Designing a minibinder against the putative type IV pilus assembly PilZ protein from Desulfobacterales

Target sequence: MRPDERRKYPRIKTDNLMSYACTDDTGQELNQGIGTALDISQGGLLLESHSPIEAKKILLTFIDPDNEFFEINGEIAYCKEIKTGMFQTGIRFSENNKNIRKAIVSIVKTYNVQKQSEK

Starting binder sequence: NEEEELSSEEYFRLLRDAQYLALEFINRFRRERRRAREGAEEFERELRAAFRRAIREFPPRFRRYMEAAQQNFLRRVNRQ

Modelled complex:
């Protein structure tokens, strides 16, 4: 079995802005912020931020160029300081594959348009 | 659609700034709604006014984008 055949969804590079809102297991809100999604797949997302994210659950929100809103619920898998004042957080999506697929399509469209214009 | 000629880099920079401001509005609204249960309408009015002032510096297509994003968000929050 080839390694790539076991992977359901590839990770797609992006630089999309995301708002985040963290909660504990009871649903109590802990903190909020804005970060940058560095990659996304059907199963998860890597978020870069200037503050550590110390929580278990996270709500991600972004707005596409057509001003449609996407809300994604996830769980924090890890948070790592990669250099002074810069944190990367691995997020596992909780559910809702159709909504996540729509979000990924929008993110890929935006990123491809941007990269084509840089040539 | 021909208001200003923007380089591709400037276009995407302005789009990113507009998205940031719209997300900031959402974050602030969520905080104020949580805190000001009985004063929420006054804080919402003040927050919307501040948002309208902040977007004035953007070219018109980005102002319309941010206004539409705000409208879409508020409609979702106010559904019964």
């Amino acid at each position: 079995m080839r390694p790539d055949e076991r992977r359901k969804y590839p990770r797609i590079k992006t630089d999309n802005l995301m708002s985040y809102a963290c909660t504990d297991d009871t649903g109590q809100e802990l903190n909020q912020g804005i970060g940058t999604a560095l990659d996304i797949s059907q199963g998860g997302l890597l978020l870069e931020s200037h503050s550590p994210i110390e929580a278990k659950k996270i709500l991600l929100t972004f707005i596409d160029p057509d001003n449609e809103f996407f809300e994604i619920n996830g769980e924090i898998a890890y948070c790592k300081e990669i250099k002074t004042g810069m944190f990367q957080t691995g997020i596992r999506f909780s559910e809702n594959n159709k909504n996540i697929r729509k979000a990924i399509v929008s993110i890929v469209k935006t990123y491809n348009v941007q990269k084509q214009s840089e040539k | 659609n021909e208001e200003e000629e923007l380089s591709s880099e400037e276009y995407f920079r302005l789009l990113r700034d507009a998205q940031y401001l719209a997300l900031e509005f959402i974050n602030r609204f969520r905080r104020e709604r949580r805190r000001a249960r009985e004063g929420a309408e006054e804080f919402e009015r003040e927050l919307r006014a501040a948002f309208r002032r902040a977007i004035r510096e953007f070219p018109p297509r980005f102002r319309r984008y941010m206004e539409a994003a705000q409208q879409n968000f508020l409609r979702r929050v106010n559904r019964q």

All structures and binding outcomes here are predictions, with no laboratory measurements behind them.

1. Q: What does Arg76Lys, in the binder's third helix, do to the starting design?

A: The variant is predicted to bind much more weakly. Lysine still rests against target Phe69 but loses arginine's hydrogen bond to that residue's backbone, which suggests that positive charge alone is not enough here. The starting design remains the running best.

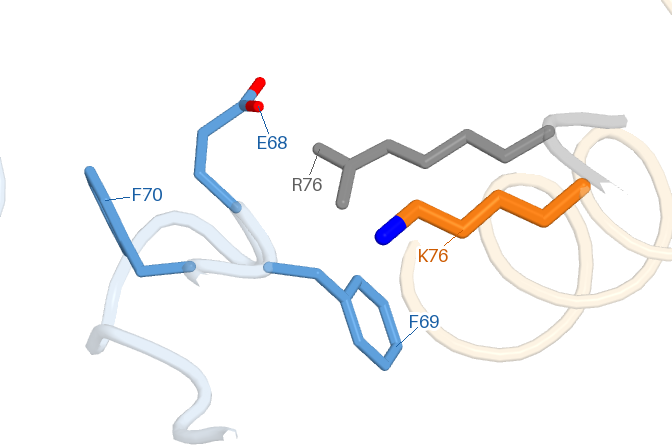
Arg76Lys beside target Glu68, Phe69 and Phe70, with the old side chain gray, the new one orange and target residues blue. Only one of the repeated predictions is pictured each time, with dashes for its possible hydrogen bonds; the text counts only contacts that most of the models share.

2. Q: How does Leu23Ala, in the first helix, fare?

A: Predicted affinity is far lower, and leucine stays. Leu23 nestles among target Leu17, Met18, Ser19, Ile34, Thr61 and Ile63. With alanine, the binder cannot be placed reliably, probably because a methyl group leaves this largely hydrophobic patch unfilled.

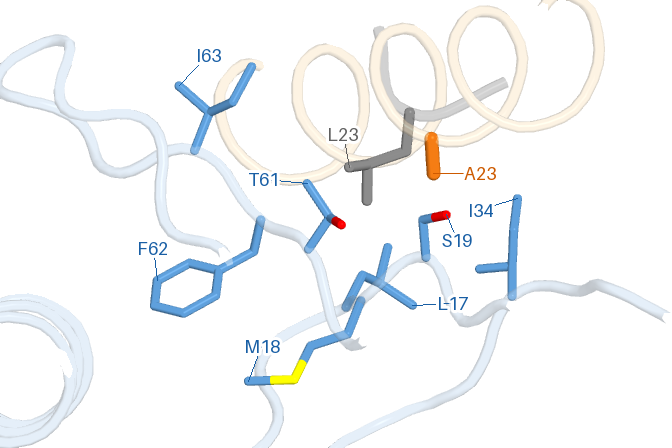
Leu23Ala among target residues including Leu17, Ile34, Thr61 and Ile63.

3. Q: What follows from Arg31Leu, further along the first helix?

A: This variant comes out far behind in the prediction and is dropped. Arginine both lies against target Gln32 and hydrogen-bonds to it, whereas leucine only grazes it and has no polar group to offer. Binder Ala69 and Phe73 also lose their packing, although binder Ile26 gains contact with target Ile63.

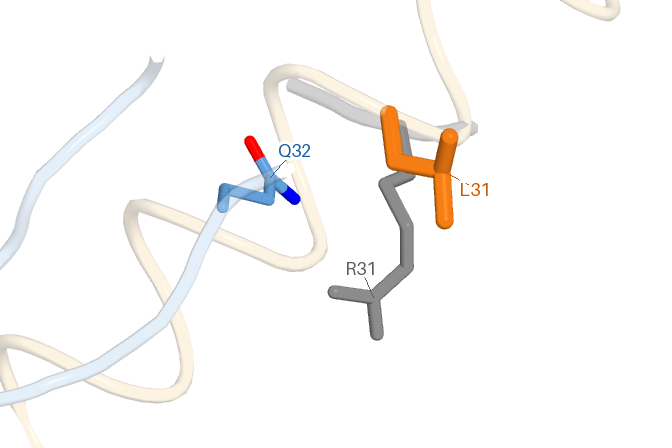
Arg31Leu next to target Gln32.

4. Q: How does Phe43Leu, in the second helix, compare with the running best?

A: Predicted binding is essentially unchanged, and the edit is not kept. Neither side chain makes lasting contact with the target, which may be why a smaller hydrophobic residue is tolerated.

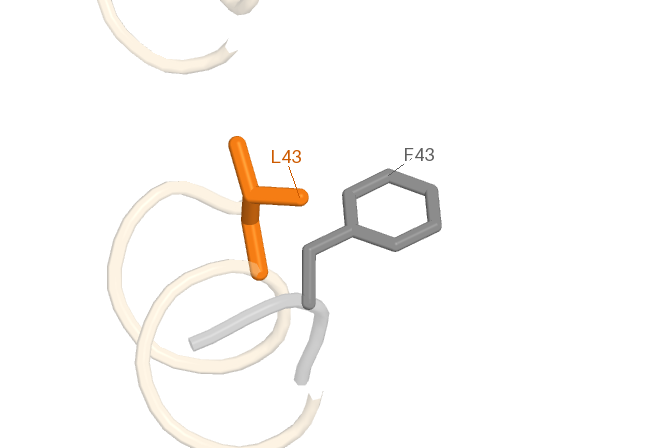
Phe43Leu, with no target residue near enough to show.

5. Q: What is the effect of Ala68Phe, in the third helix?

A: It is predicted to impair binding severely, so alanine stays. Ala68 only brushes target Asn67. The ring packs against that residue, but binder Asn72 loses its hydrogen bond to the Asn67 side chain. The added bulk may disturb this polar pairing.

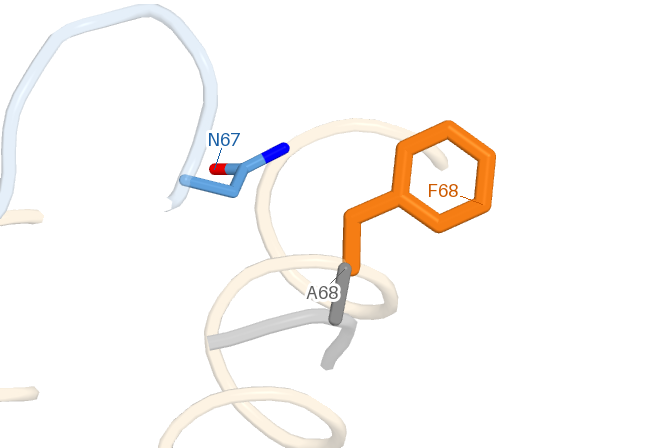
Ala68Phe next to target Asn67.

6. Q: What happens with Gln19Tyr, in the first helix?

A: The variant is a much poorer predicted binder and is set aside. Gln19 hydrogen-bonds to the backbone of target Ile63, while the tyrosine variant has no dependable bound arrangement. A rigid ring probably cannot put its hydroxyl where the glutamine amide sits.

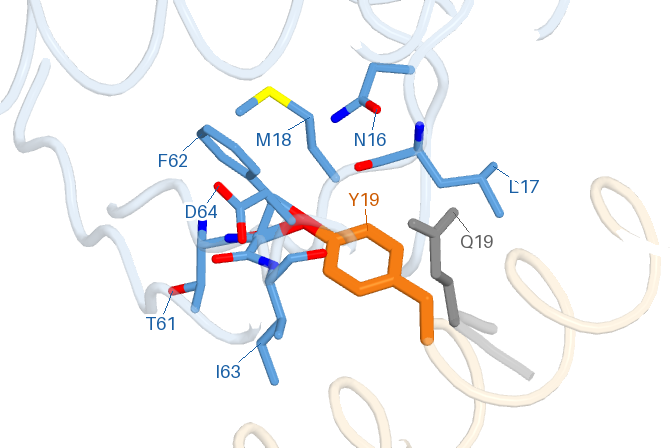
Gln19Tyr with target residues including Leu17, Met18, Ile63 and Asp64.

7. Q: How does Gln19Met fare at the same position?

A: Predicted affinity is far lower than for the running best, which keeps glutamine. The variant's position on the target is uncertain. Methionine resembles glutamine in size but lacks its amide, so the hydrogen bond to the target Ile63 backbone seems to matter more than filling the space.

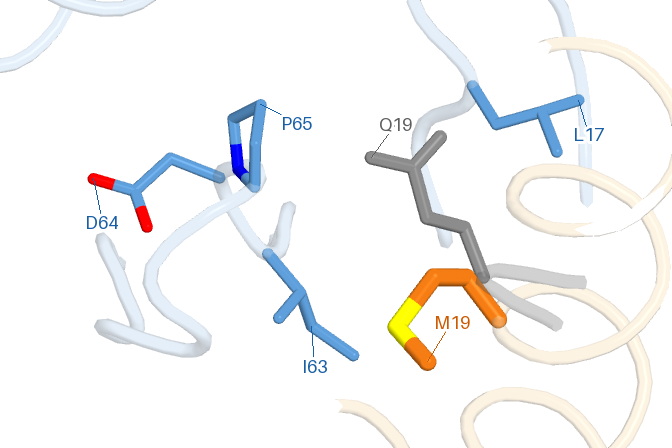
Gln19Met, overlaid on the earlier design's pose, near target Leu17, Ile63, Asp64 and Pro65.

8. Q: What does Asn72Asp do in the third helix?

A: The variant is predicted to bind far more weakly and is discarded. Asn72 hydrogen-bonds to the backbone and side chain of target Asn67 and leans on target Phe69. Aspartate yields no trustworthy complex, plausibly because it cannot donate hydrogen bonds and brings negative charge near target Glu68.

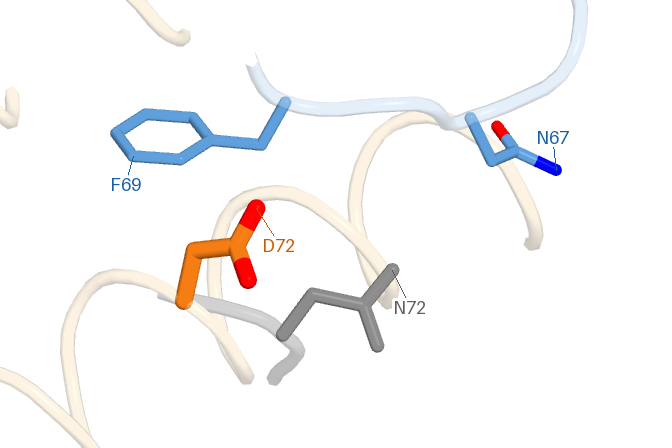
Asn72Asp beside target Asn67 and Phe69.

9. Q: Where does Asn72Arg stand against the running best?

A: It comes out about level in the prediction, so asparagine stays. Arginine keeps the bond to the target Asn67 backbone and the packing on Phe69, and trades the bond to the Asn67 side chain for a salt bridge with target Glu68. Taken with the aspartate result, this suggests that the position needs a hydrogen-bond donor.

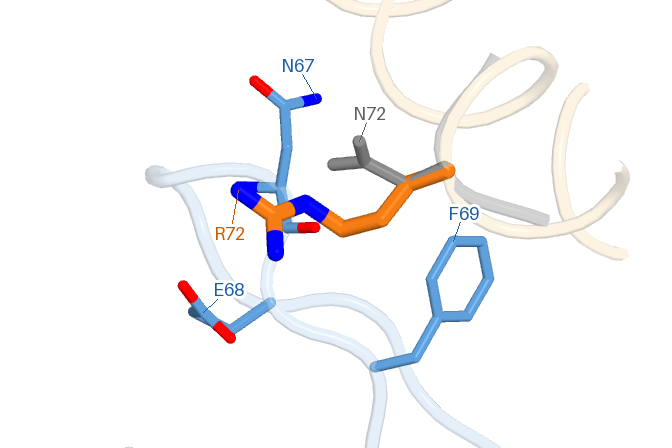
Asn72Arg beside target Asn67, Glu68 and Phe69.

10. Q: What comes of Phe12Glu, early in the first helix?

A: Predicted affinity is about the same, and the edit is not carried forward. Phenylalanine lies against target Val113 and Gln114, while glutamate holds on to Gln114 alone. In this design, the contact with Val113 appears dispensable.

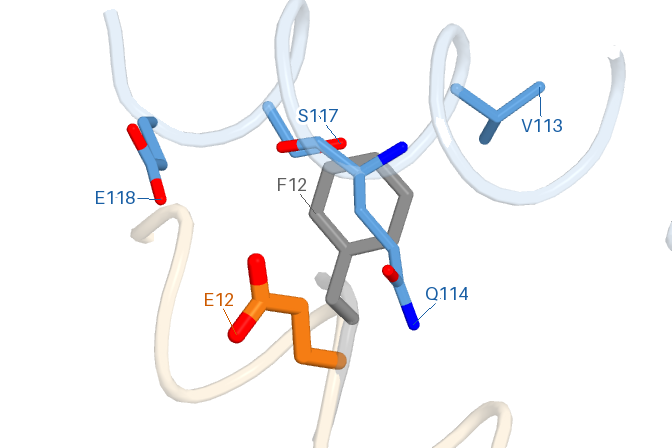
Phe12Glu near target Val113, Gln114, Ser117 and Glu118.

11. Q: How does Ala69Met, in the third helix, affect binding?

A: It makes a far poorer predicted binder, and alanine is retained. Methionine keeps alanine's contact with target Ile63 and also reaches Asn67, but binder Tyr65 loses its hold on target Asp64 and Pro65. The longer side chain may crowd this target loop away from the tyrosine.

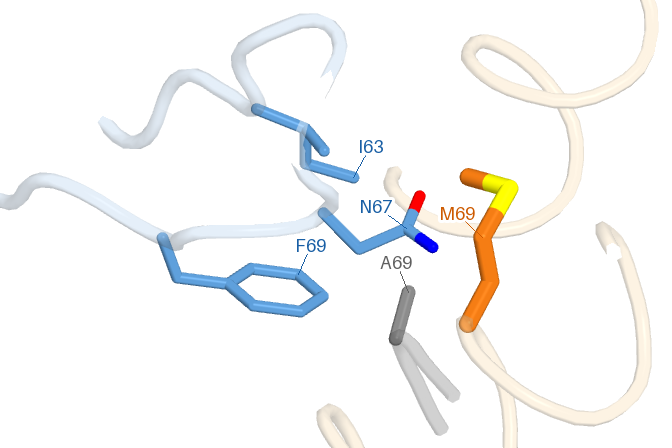
Ala69Met among target Ile63, Asn67 and Phe69.

12. Q: What is the result of Glu46Arg, in the second helix?

A: The variant is predicted to bind more tightly and becomes the running best. Neither residue touches the target steadily. Elsewhere, binder Arg76 gains a salt bridge with target Glu71, and the binder Ala69 backbone gains a hydrogen bond to target Asn67, whose side chain loses its bond with binder Asn72. The effect is presumably indirect, and the contacts do not explain how the charge reversal produces it.

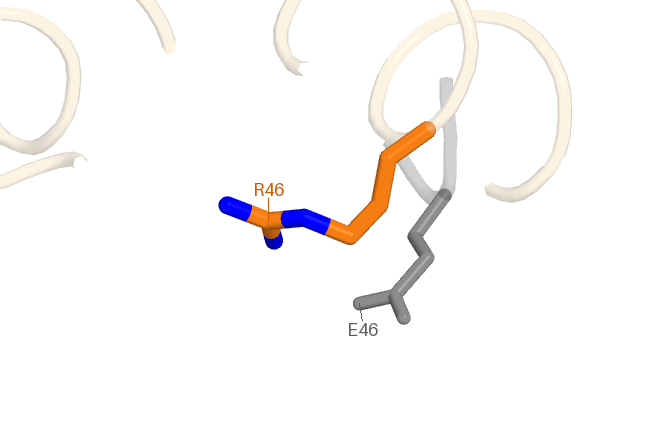
Glu46Arg, with no target residue close enough to appear.

13. Q: With Arg46 now in the binder, what does Phe12Gln do?

A: It is predicted to impair binding greatly, so phenylalanine stays. Glutamine keeps neither of the ring's contacts with target Val113 and Gln114. Binder Leu15 also leaves target Pro65, and binder Arg16 and Gln19 lose hydrogen bonds to target Thr36 and Ile63, respectively. This end of the helix seems to loosen. Why glutamate is tolerated and glutamine is not remains unclear, though the two edits are made on different designs.

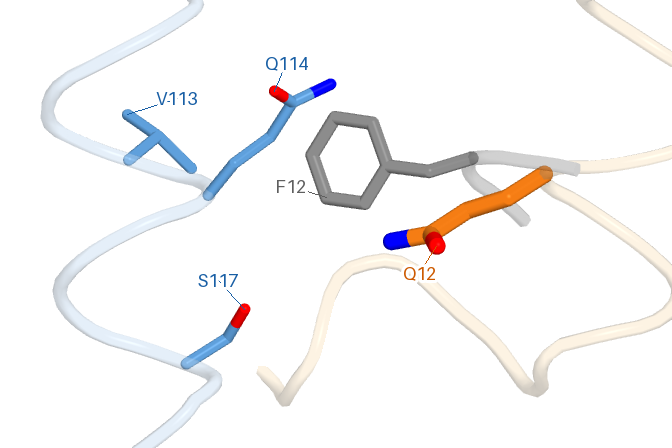
Phe12Gln near target Val113, Gln114 and Ser117.

14. Q: How does Tyr65Thr, in the third helix, turn out?

A: It falls far behind in the prediction and is not kept. Tyrosine lies against target Pro65 and Asn67 and hydrogen-bonds to the Asp64 backbone. Threonine merely skims Asn67, and the backbone bond from binder Ala69 to that residue disappears. Threonine is probably too short to span the loop.

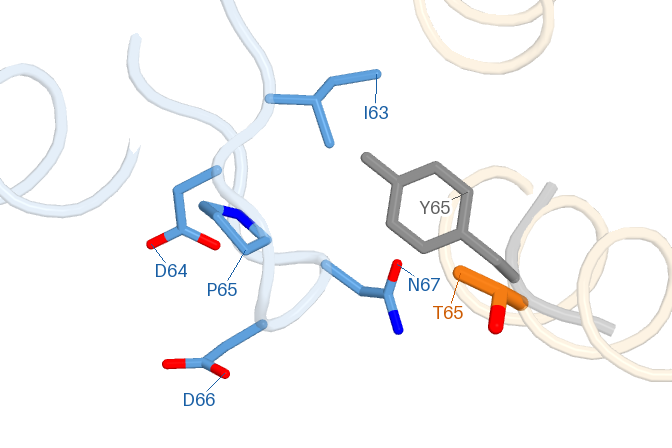
Tyr65Thr along the target stretch from Ile63 to Asn67.

15. Q: What does Gln19Asp do to the running best?

A: The variant is predicted to bind much more weakly, and glutamine again stays. No reliable bound structure emerges. Aspartate is shorter and charged and, like tyrosine and methionine, probably cannot reproduce the amide's bond to the target Ile63 backbone.

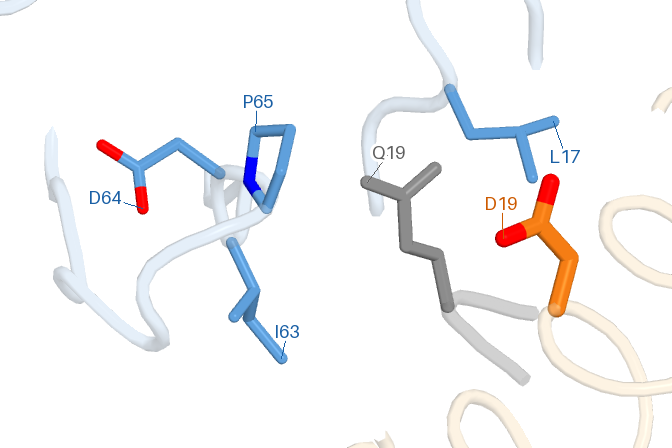
Gln19Asp, overlaid on the earlier design's pose, near target Leu17, Ile63, Asp64 and Pro65.

16. Q: What is the outcome of Arg30Ile, in the first helix?

A: Predicted affinity is much lower, so the edit is dropped. Arg30 forms a hydrogen bond with target Thr61 and a salt bridge with target Glu71. An isoleucine side chain can supply neither, which may be why the variant cannot be positioned with confidence.

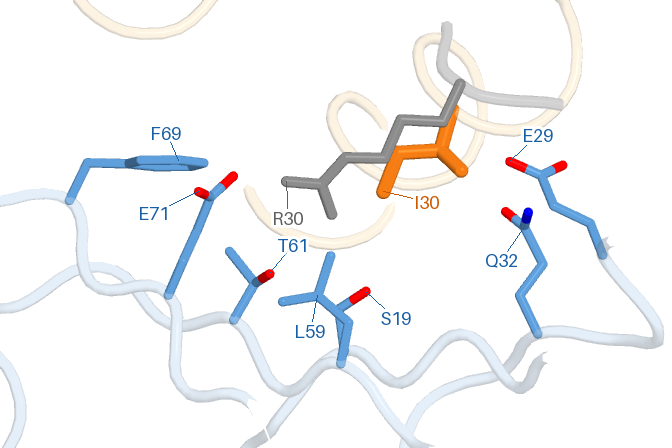
Arg30Ile with target residues including Leu59, Thr61, Phe69 and Glu71.

17. Q: How does Asn27Val, in the first helix, fare?

A: It is predicted to improve binding and joins Arg46 in the running best. Asparagine touches target Gln32 and hydrogen-bonds to the Gly33 backbone. Valine gives up that bond but packs along Gln32, Gly33 and Ile34, so a compact nonpolar group may fit this strand better. Binder Arg31 and Tyr65 gain bonds to the backbones of target Gln32 and Ile63, respectively, while losses include the bond from binder Arg30 to target Thr61.

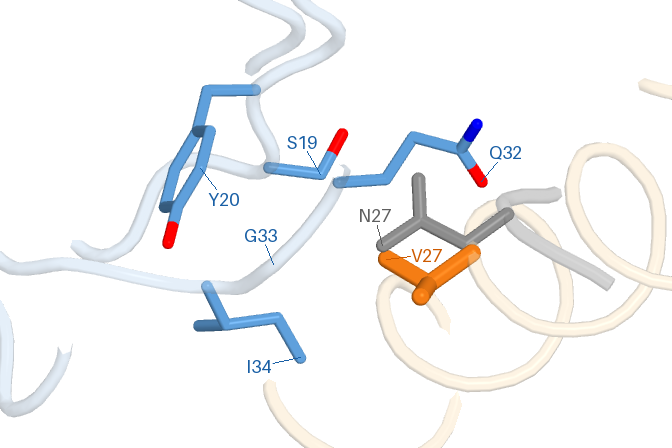
Asn27Val beside target Ser19, Tyr20, Gln32, Gly33 and Ile34.

The best design overall is Asn27Val+Glu46Arg, which has a confidently modelled interface and is predicted to bind far more tightly than the starting design.

Final binder sequence: NEEEELSSEEYFRLLRDAQYLALEFIVRFRRERRRAREGAEEFERRLRAAFRRAIREFPPRFRRYMEAAQQNFLRRVNRQ

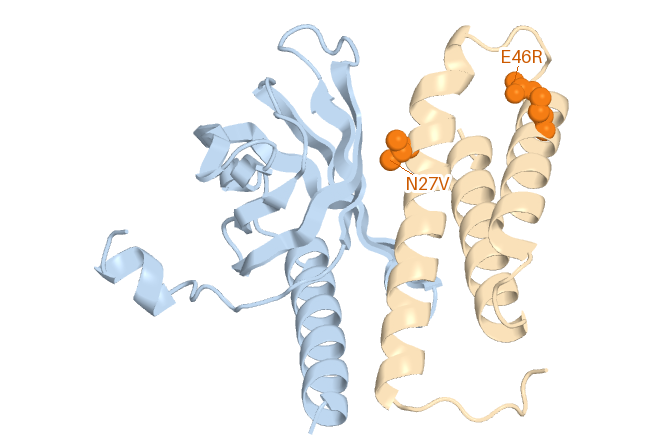
The final complex, with the target pale blue, the binder pale orange and the Val27 and Arg46 side chains as orange spheres.

Against this target, the predictions favor a first helix that lays nonpolar side chains on the target's strands: Leu23 among target Leu17, Ile34 and Ile63, and Val27 along target Gln32 to Ile34. Around these they favor specific polar partners, with Gln19 for the target Ile63 backbone, Arg30 for target Glu71 and Arg31 for target Gln32.

On the binder's third helix, the predictions favor Tyr65 across the target's Asp64 to Asn67 loop, small residues at 68 and 69, a donor such as asparagine or arginine at 72, and Arg76 beside target Phe69 and Glu71. Away from the interface, binder Arg46 is favored for reasons that remain uncertain.

The edits to avoid, on these predictions, are shrinking binder Leu23 or Tyr65, replacing the Gln19 amide, turning Arg30 or Arg31 hydrophobic, adding bulk at 68 or 69, and placing glutamine at 12, aspartate at 72 or lysine at 76.